# Poppy Bet v I/major latex protein and a 64-residue minibinder: what does each mutation do?

The target is a Bet v I/major latex protein domain-containing protein from the poppy Papaver nudicaule.

Target sequence: MLTKYLCVNYHTVGGPTIMTKEKITAVDNKNRSITYTVMEGDVMKDFKSFNFNLDVTPKSGATDGTSLVKWSVEYEKLNEDVADPVGILKSIELITTEMNLHLLKQA

Starting binder, the first current lead: PEIRKTPLDGRPGGLRARLTIEFDLSARVAERIYEVMLFPPLVPSDDPAAARRYARRSVDDEFN

Predicted complex (target, then binder):
Amino acid sequence: MLTKYLCVNYHTVGGPTIMTKEKITAVDNKNRSITYTVMEGDVMKDFKSFNFNLDVTPKSGATDGTSLVKWSVEYEKLNEDVADPVGILKSIELITTEMNLHLLKQA
Amino acid sequence: PEIRKTPLDGRPGGLRARLTIEFDLSARVAERIYEVMLFPPLVPSDDPAAARRYARRSVDDEFN
């Protein structure tokens, strides 16, 4: 397991930039899965735990090139008044969409 | 793509949950995204997504 921190900025839609320090805590290259655990940052004010997952799965029968890219966030709120962290996931959507557009240009 | 919520506590008001968003992308792009997310670029790039997400190795924490 790598022990270095990733310093990540999430630009939320209509809200503030959220900063995290994260570690990669699991990598499964066979299944193309990465887990990121938030160690410090703004989310720890409202969440007891906060983890991201990236999963890339080839689509069965799509030998000509479609894969499913799945981002997920698993979390435990400190209390019931804490909102679901949809803004961070929307930031990930924006990042993923921008990466797709740029990578398609590179053919 | 749609954001989906899956409760993890087995009750509607539970504190634990998962949010998921899925993209159907070309396998080339998907693999490149996986590589970038595993080894984020540290060098200057004209890729806007890379400029918004970066990695910095913390030598002082646990690396010797």
């Amino acid at each position: 397991m790598l022990t270095k921190y990733l310093c990540v900025n999430y630009h939320t839609v209509g809200g503030p930039t959220i900063m995290t320090k994260e570690k990669i805590t699991a990598v499964d290259n066979k299944n193309r899965s990465i887990t990121y655990t938030v160690m410090e940052g703004d989310v720890m004010k409202d969440f007891k735990s906060f983890n991201f997952n990236l999963d890339v799965t080839p689509k069965s029968g799509a030998t000509d090139g479609t894969s499913l890219v799945k981002w997920s966030v698993e979390y435990e709120k400190l209390n019931e008044d804490v909102a679901d962290p949809v803004g961070i996931l929307k930031s990930i959507e924006l990042i993923t969409t921008e990466m797709n557009l740029h990578l398609l240009k590179q053919a | 793509p749609e954001i989906r919520k899956t409760p993890l506590d087995g009750r509607p008001g539970g504190l634990r949950a998962r949010l998921t968003i899925e993209f159907d992308l070309s396998a080339r792009v998907a693999e490149r995204i996986y590589e970038v997310m595993l080894f984020p670029p540290l060098v200057p790039s004209d890729d806007p997504a890379a400029a918004r997400r970066y990695a910095r190795r913390s030598v002082d924490d646990e690396f010797n």

Both the complexes and the binding outcomes described here are computed by models, not measured in a laboratory.

## Y34H

Y34 lies on the binder's first helix, where it hydrogen-bonds to the target's N29 and rests against R32, S33, I34 and V56. What happens if the ring becomes a histidine?

The variant is less likely to bind, by the model, so Y34 stays. H34 still touches R32 and I34, but the hydrogen bond to N29 is gone, along with the contacts to S33 and V56. A likely reason is that histidine's smaller, more polar ring fills this partly greasy spot less well than tyrosine does.

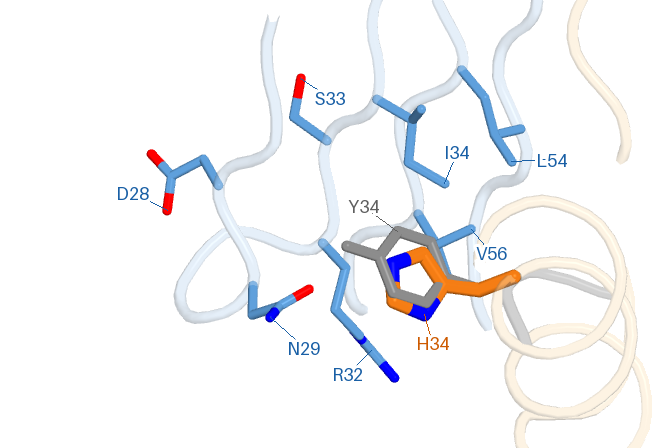
Close-up of Y34H, with the binder's old side chain in gray, the new one in orange and the target's residues in blue, including N29, R32, S33, I34 and V56. These views use one predicted model apiece and draw its polar contacts as dashes; the text follows the consensus of the predictions, so the two can differ.

## Y34F

Phenylalanine keeps tyrosine's aromatic ring and drops only the hydroxyl. Does the binder miss that one polar group?

Not noticeably: predicted binding is about the same as for the current lead, which is kept. F34 holds all four of the packing contacts, to R32, S33, I34 and V56, and loses only the hydrogen bond to N29. The ring's packing seems to matter more here than the hydroxyl, at least in this version of the binder.

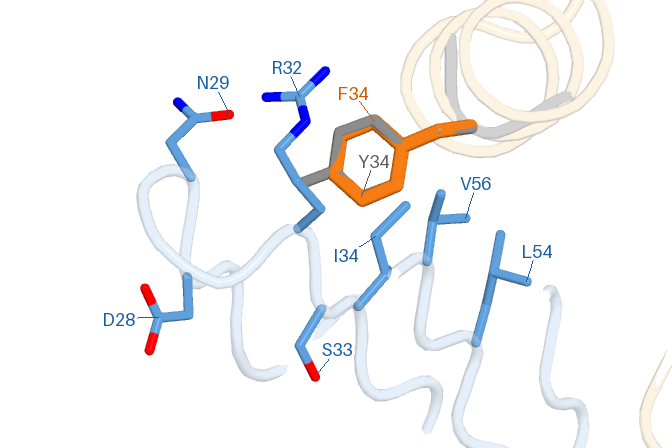
Close-up of Y34F, with the target's N29, R32, S33, I34 and V56 among the residues drawn.

## A17Y

A17 sits on the binder's second strand, which pairs with a target strand. Its backbone hydrogen-bonds to the backbone of the target's Y75, and its small side chain touches the same residue. Is there something to gain from a large aromatic side chain here?

The model sees no real difference, and A17 remains in the lead. Y17 keeps the backbone pairing and the contact with Y75, and it reaches K77 as well. The extra contact apparently adds little, perhaps because the backbone pairing, which any side chain leaves available, does most of the work at this position.

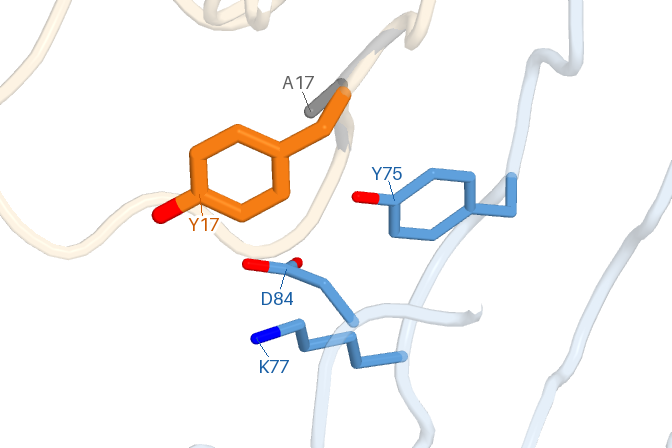
Close-up of A17Y, with the target's Y75, K77 and D84 drawn.

## L19I

L19, two residues along the same strand, pairs through its backbone with the target's V73, while its side chain packs against Y75, P85, V86 and L89. Can isoleucine, equally greasy but branched closer to the backbone, take its place?

It can, with predicted binding roughly unchanged, though the current lead is not replaced. I19 keeps the pairing with V73 and the contacts with Y75 and L89, but lets go of P85 and V86. Nearby, I3 loses L89 and K90, K5 loses its packing on D84, and T20 gains a hydrogen bond to S72. Since the two side chains are alike in size and greasiness, an even result is plausible despite the shorter list of contacts.

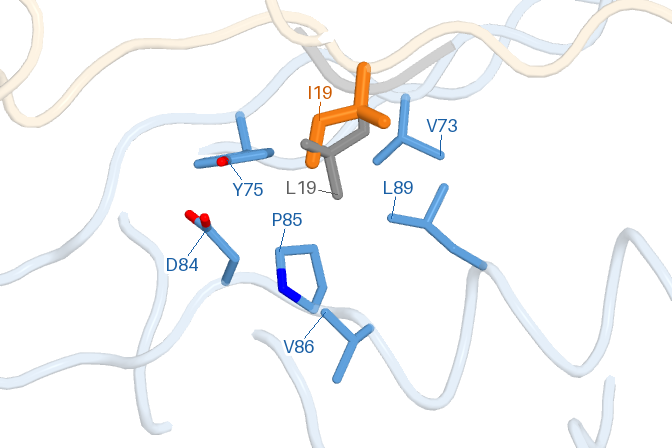
Close-up of L19I, with the target's V73, Y75, D84, P85, V86 and L89 drawn.

## E35L

E35 is next to Y34 on the first helix, yet it has no steady contact with the target. Would exchanging its negative charge for a greasy leucine matter at all?

It does: the variant is predicted to bind more tightly, and E35L is carried forward in the new current lead. L35 makes no steady target contact either, so the gain is not explained by anything the side chain touches. What changes is the pose. It shifts, and the loop leading into the second helix comes into play: the backbone of S45 hydrogen-bonds to the target's S91, D46 touches T12 and P48 touches L94. These new contacts may contribute, but why a leucine at position 35 should bring them about remains open.

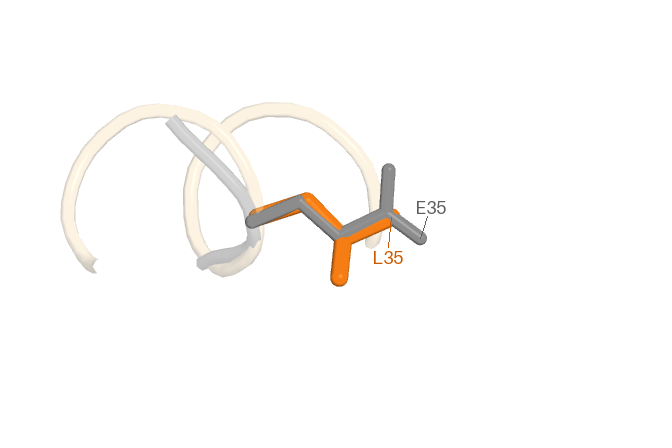
Close-up of E35L, where no target residue is close enough to be drawn.

## Y34F, a second time

The same loss of a hydroxyl can be tried again, now with L35 beside it. Does the answer change with the background?

This time the variant is less likely to bind, by the model, and Y34 is retained. As before, F34 keeps its packing on R32, S33, I34 and V56 and gives up the hydrogen bond to N29. But the pose also shifts, and the contacts of S45, D46 and P48 that arrived with E35L disappear. The setback may therefore owe as much to the lost loop contacts as to the missing hydroxyl, and the two cannot be separated here.

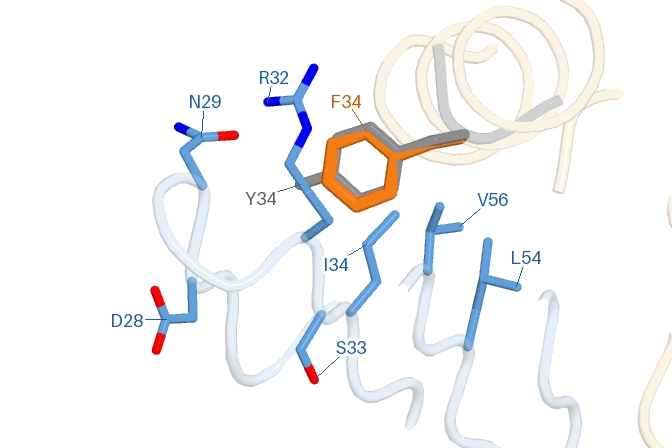
Close-up of Y34F in the E35L background, with the target's N29, R32, S33, I34 and V56 among the residues drawn.

## L25S

L25 is near the end of the second strand. Its backbone pairs with the target's S67, and its side chain packs on V69 and N100. Could a small polar serine do better by hydrogen-bonding to N100?

Serine does form that bond, but the variant is predicted to bind more weakly, and L25 stays. The backbone pairing with S67 survives, while the packing on V69 is lost. The pose moves too: L19 leaves L89, and the contacts of S45 with S91 and D46 with T12 go. One hydrogen bond probably does not repay the greasy surface that leucine buries.

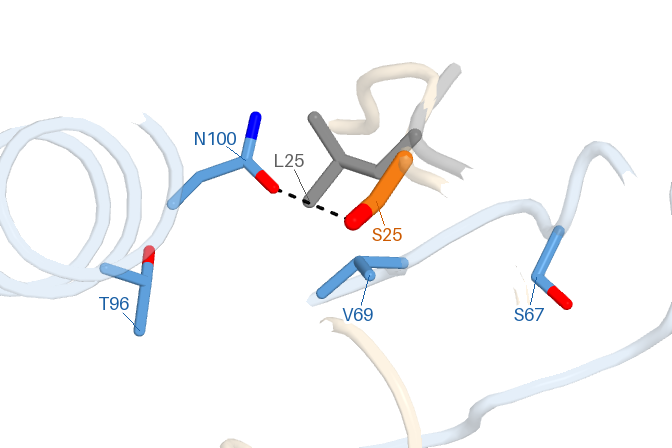
Close-up of L25S, with the target's S67, V69, T96 and N100 drawn.

## P40H

P40 belongs to the loop joining the binder's two helices and has no steady contact with the target. What might a histidine, larger and more polar, do in its place?

By the model, this variant is more likely to bind, and P40H joins E35L in the new current lead. The contacts offer only a thin explanation, because H40 just grazes the target's Y36 and nothing else of note changes. A weak interaction between two aromatic rings is possible, but it hardly seems enough to account for the improvement.

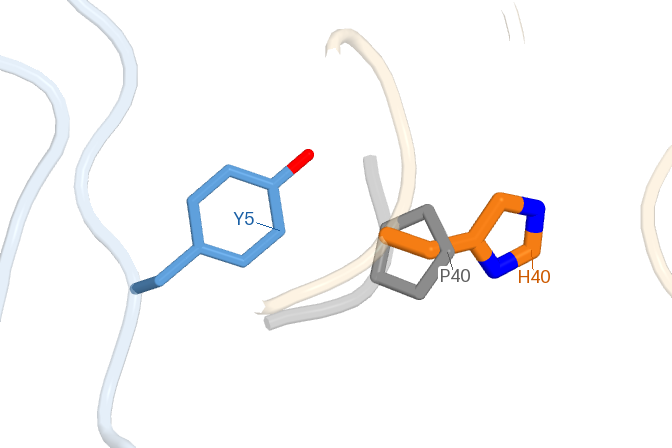
Close-up of P40H, with the target's Y5 drawn.

## A51D

A51, on the second helix, lies lightly against the target's S91, L94 and I95. How does this spot take a negative charge?

Very badly: predicted binding is far weaker, and A51 is kept. D51 has no steady contact with the target, and the pose shifts. L42, in the loop before this helix, loses its packing on F52, W71 and I92. A charged side chain is likely to be unwelcome so close to the greasy L94 and I95.

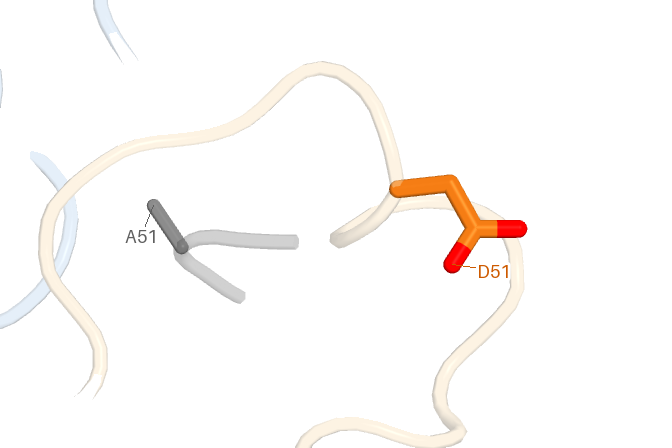
Close-up of A51D, with the old binder laid onto the new pose and no target residue close enough to be drawn.

## A51G

If a charge is the wrong thing to add at position 51, what about adding nothing and taking away alanine's single methyl group?

The prediction is again far worse than for the current lead, which stands. G51 loses the light contacts with S91, L94 and I95, and L42 once more comes away from F52, W71 and I92. So charge cannot be the whole story at this position. Even the small greasy methyl seems to be needed, though the light contacts it makes look modest beside so large a drop.

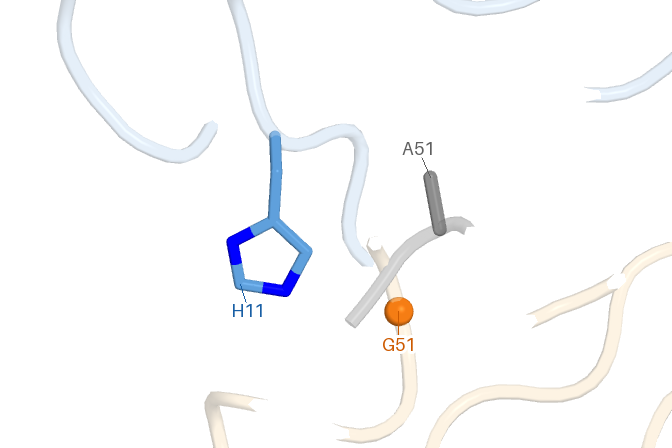
Close-up of A51G, with the old binder laid onto the new pose and the target's H11 drawn.

## K5V

K5, on the binder's short first strand, forms a salt bridge with the target's D84 but also sits near K77, which carries the same positive charge. Is the binder better off with an uncharged valine?

It comes out about even, and K5 stays in the lead. V5 only brushes D84, and L8 nearby loses its contact with E74. The lost attraction to D84 may be offset by relief from the repulsion of K77.

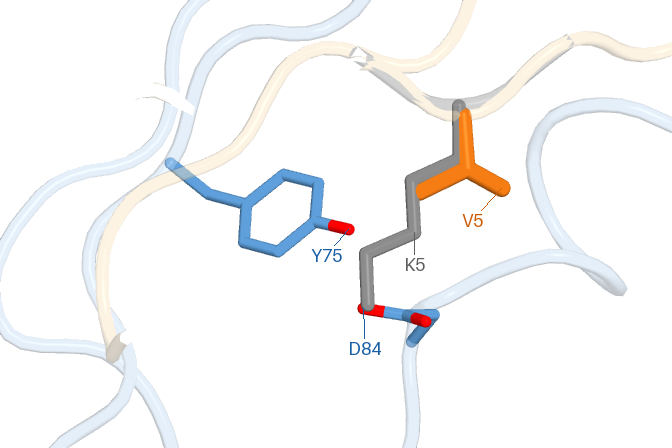
Close-up of K5V, with the target's Y75 and D84 drawn.

## A17F

Position 17 has already been tried with tyrosine. Does an aromatic ring without the hydroxyl fare differently in the improved background?

It does not; predicted binding is much the same, and alanine remains. F17 pairs with Y75 through its backbone, packs on Y75 and gains K77, just as tyrosine does. This edge of the interface appears to accept a large ring without rewarding it.

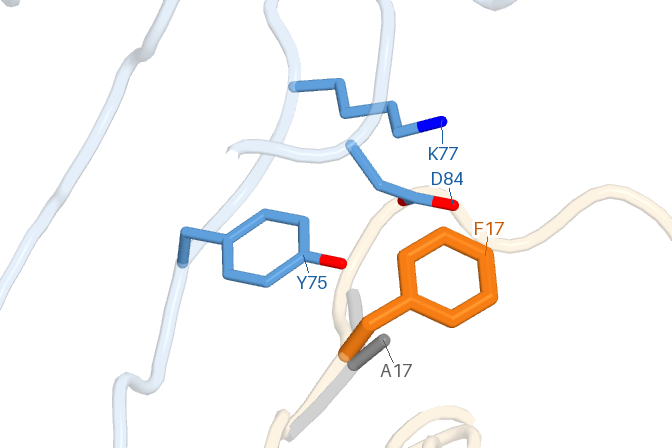
Close-up of A17F, with the target's Y75, K77 and D84 drawn.

## P41W

P41 follows H40 in the loop between the helices and makes no steady contact with the target. Can a large tryptophan reach across and find one?

It reaches L6 and I24, yet the variant is predicted to bind far more weakly, so P41 is kept. The neighbouring L42 loses F52, W71 and I92. Proline's rigid backbone may help hold the loop in shape, in which case new contacts would be poor compensation for losing it.

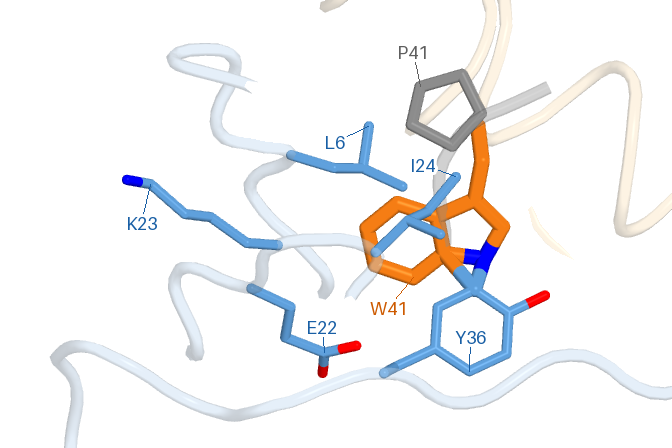
Close-up of P41W, with the old binder laid onto the new pose and the target's L6, E22, K23, I24 and Y36 drawn.

## D46Y

D46, later in the same loop, touches the target's T12. Would a tyrosine make better use of the surroundings?

The model calls it level with the current lead, which is unchanged. Y46 swaps T12 for Y10, G87 and I88, a wider set of contacts that brings no predicted gain. The contacts do not show why.

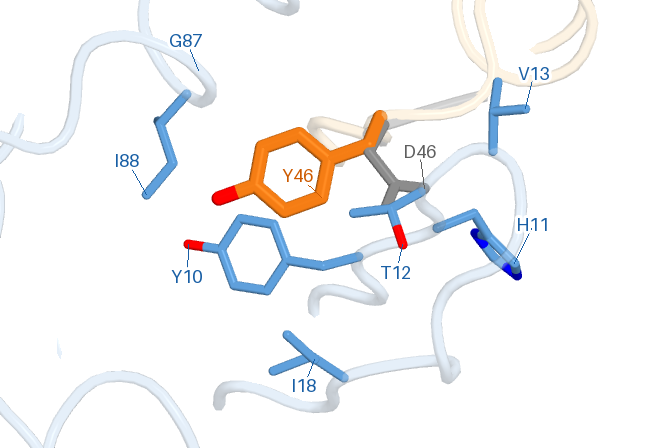
Close-up of D46Y, with the target's Y10, H11, T12, V13, I18, G87 and I88 drawn.

## P41Q

Perhaps tryptophan is simply too bulky for position 41. Does a slimmer, polar glutamine avoid the trouble?

No, predicted binding is again far weaker, and proline stays. Q41 touches L6, but E31 loses its packing on R32, Y34 its contact with V56 and L42 its contact with F52. Bulk alone is thus an unlikely culprit, and the loss of proline's stiffness fits both variants.

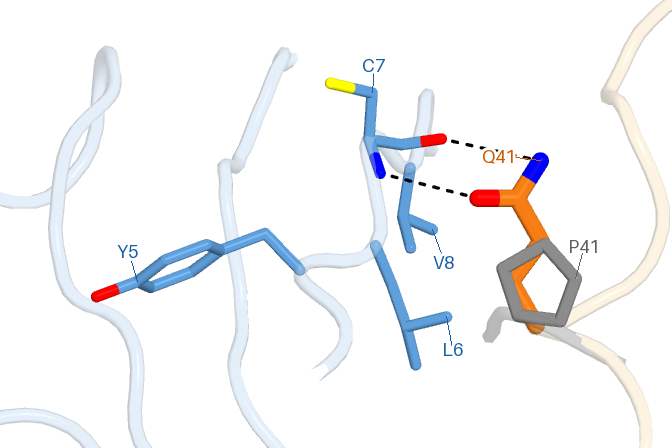
Close-up of P41Q, with the target's Y5, L6, C7 and V8 drawn.

## P41F

That leaves a greasy ring smaller than tryptophan's. Can phenylalanine succeed at position 41?

It too is much less likely to bind, by the model, and P41 holds its place. F41 packs on L6, I24 and Y36, while E31 loses its packing on R32, P44 leaves I88 and the backbone of S45 loses its hydrogen bond to S91. As with the other two replacements, what is gained at the site does not make up for what goes with the proline.

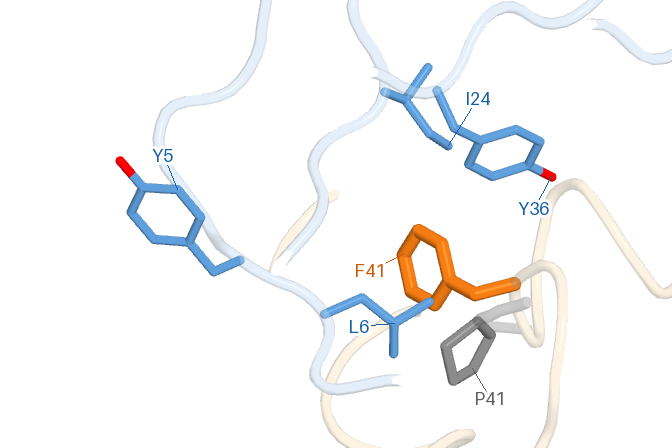
Close-up of P41F, with the target's Y5, L6, I24 and Y36 drawn.

## Which design comes out best?

The best design carries two mutations, E35L and P40H, and is predicted to bind far more tightly than the starting binder.

Final binder: PEIRKTPLDGRPGGLRARLTIEFDLSARVAERIYLVMLFHPLVPSDDPAAARRYARRSVDDEFN

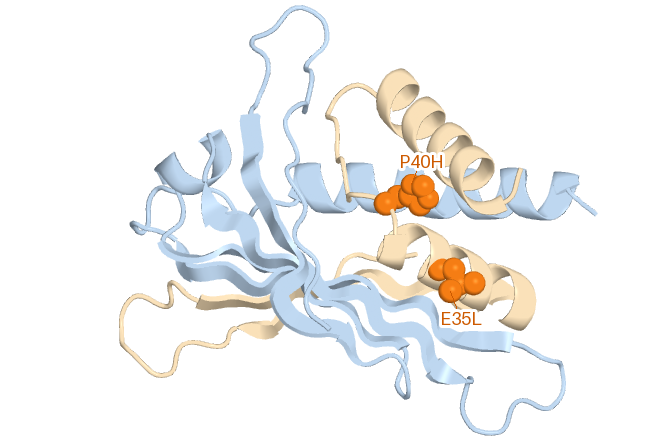
The whole final complex, with the target in pale blue, the binder in pale orange and the side chains that differ from the start as orange spheres.

## What does this target want from a binder?

First, the predictions favor a strand laid along the target's own. The backbones of L15, A17, L19, I21, F23 and L25 pair with K77, Y75, V73, W71, V69 and S67. Greasy side chains suit the inward-packing positions: L19 accepts isoleucine, while serine at 25 is predicted to cost binding. Position 17 tolerates alanine, tyrosine or phenylalanine about equally.

On the first helix, position 34 wants an aromatic ring that packs on R32, S33, I34 and V56. Tyrosine is the safest choice: histidine does worse, and phenylalanine matches it in one background but not in the other.

The loop and second helix call for most care. Proline at 41 and alanine at 51 are best left alone, since every replacement tried there is predicted to be far worse. L42, which packs on F52, W71 and I92, loses some or all of those contacts in most of these failures. Leucine at 35 and histidine at 40 are favored, though their contacts do not say why.

Charges complete the picture. R18 faces E74, D24 faces K59, E31 faces R32, and R52 and R56 face E98, all sensible pairings that no variant tests. The one that is tested, K5 with D84, proves dispensable in the model. What to avoid, then, is a charge beside L94 and I95, a polar swap for a buried leucine, and the assumption that more contacts mean stronger binding: the larger side chains at 17, 41 and 46 all gain contacts, and none is predicted to improve the design.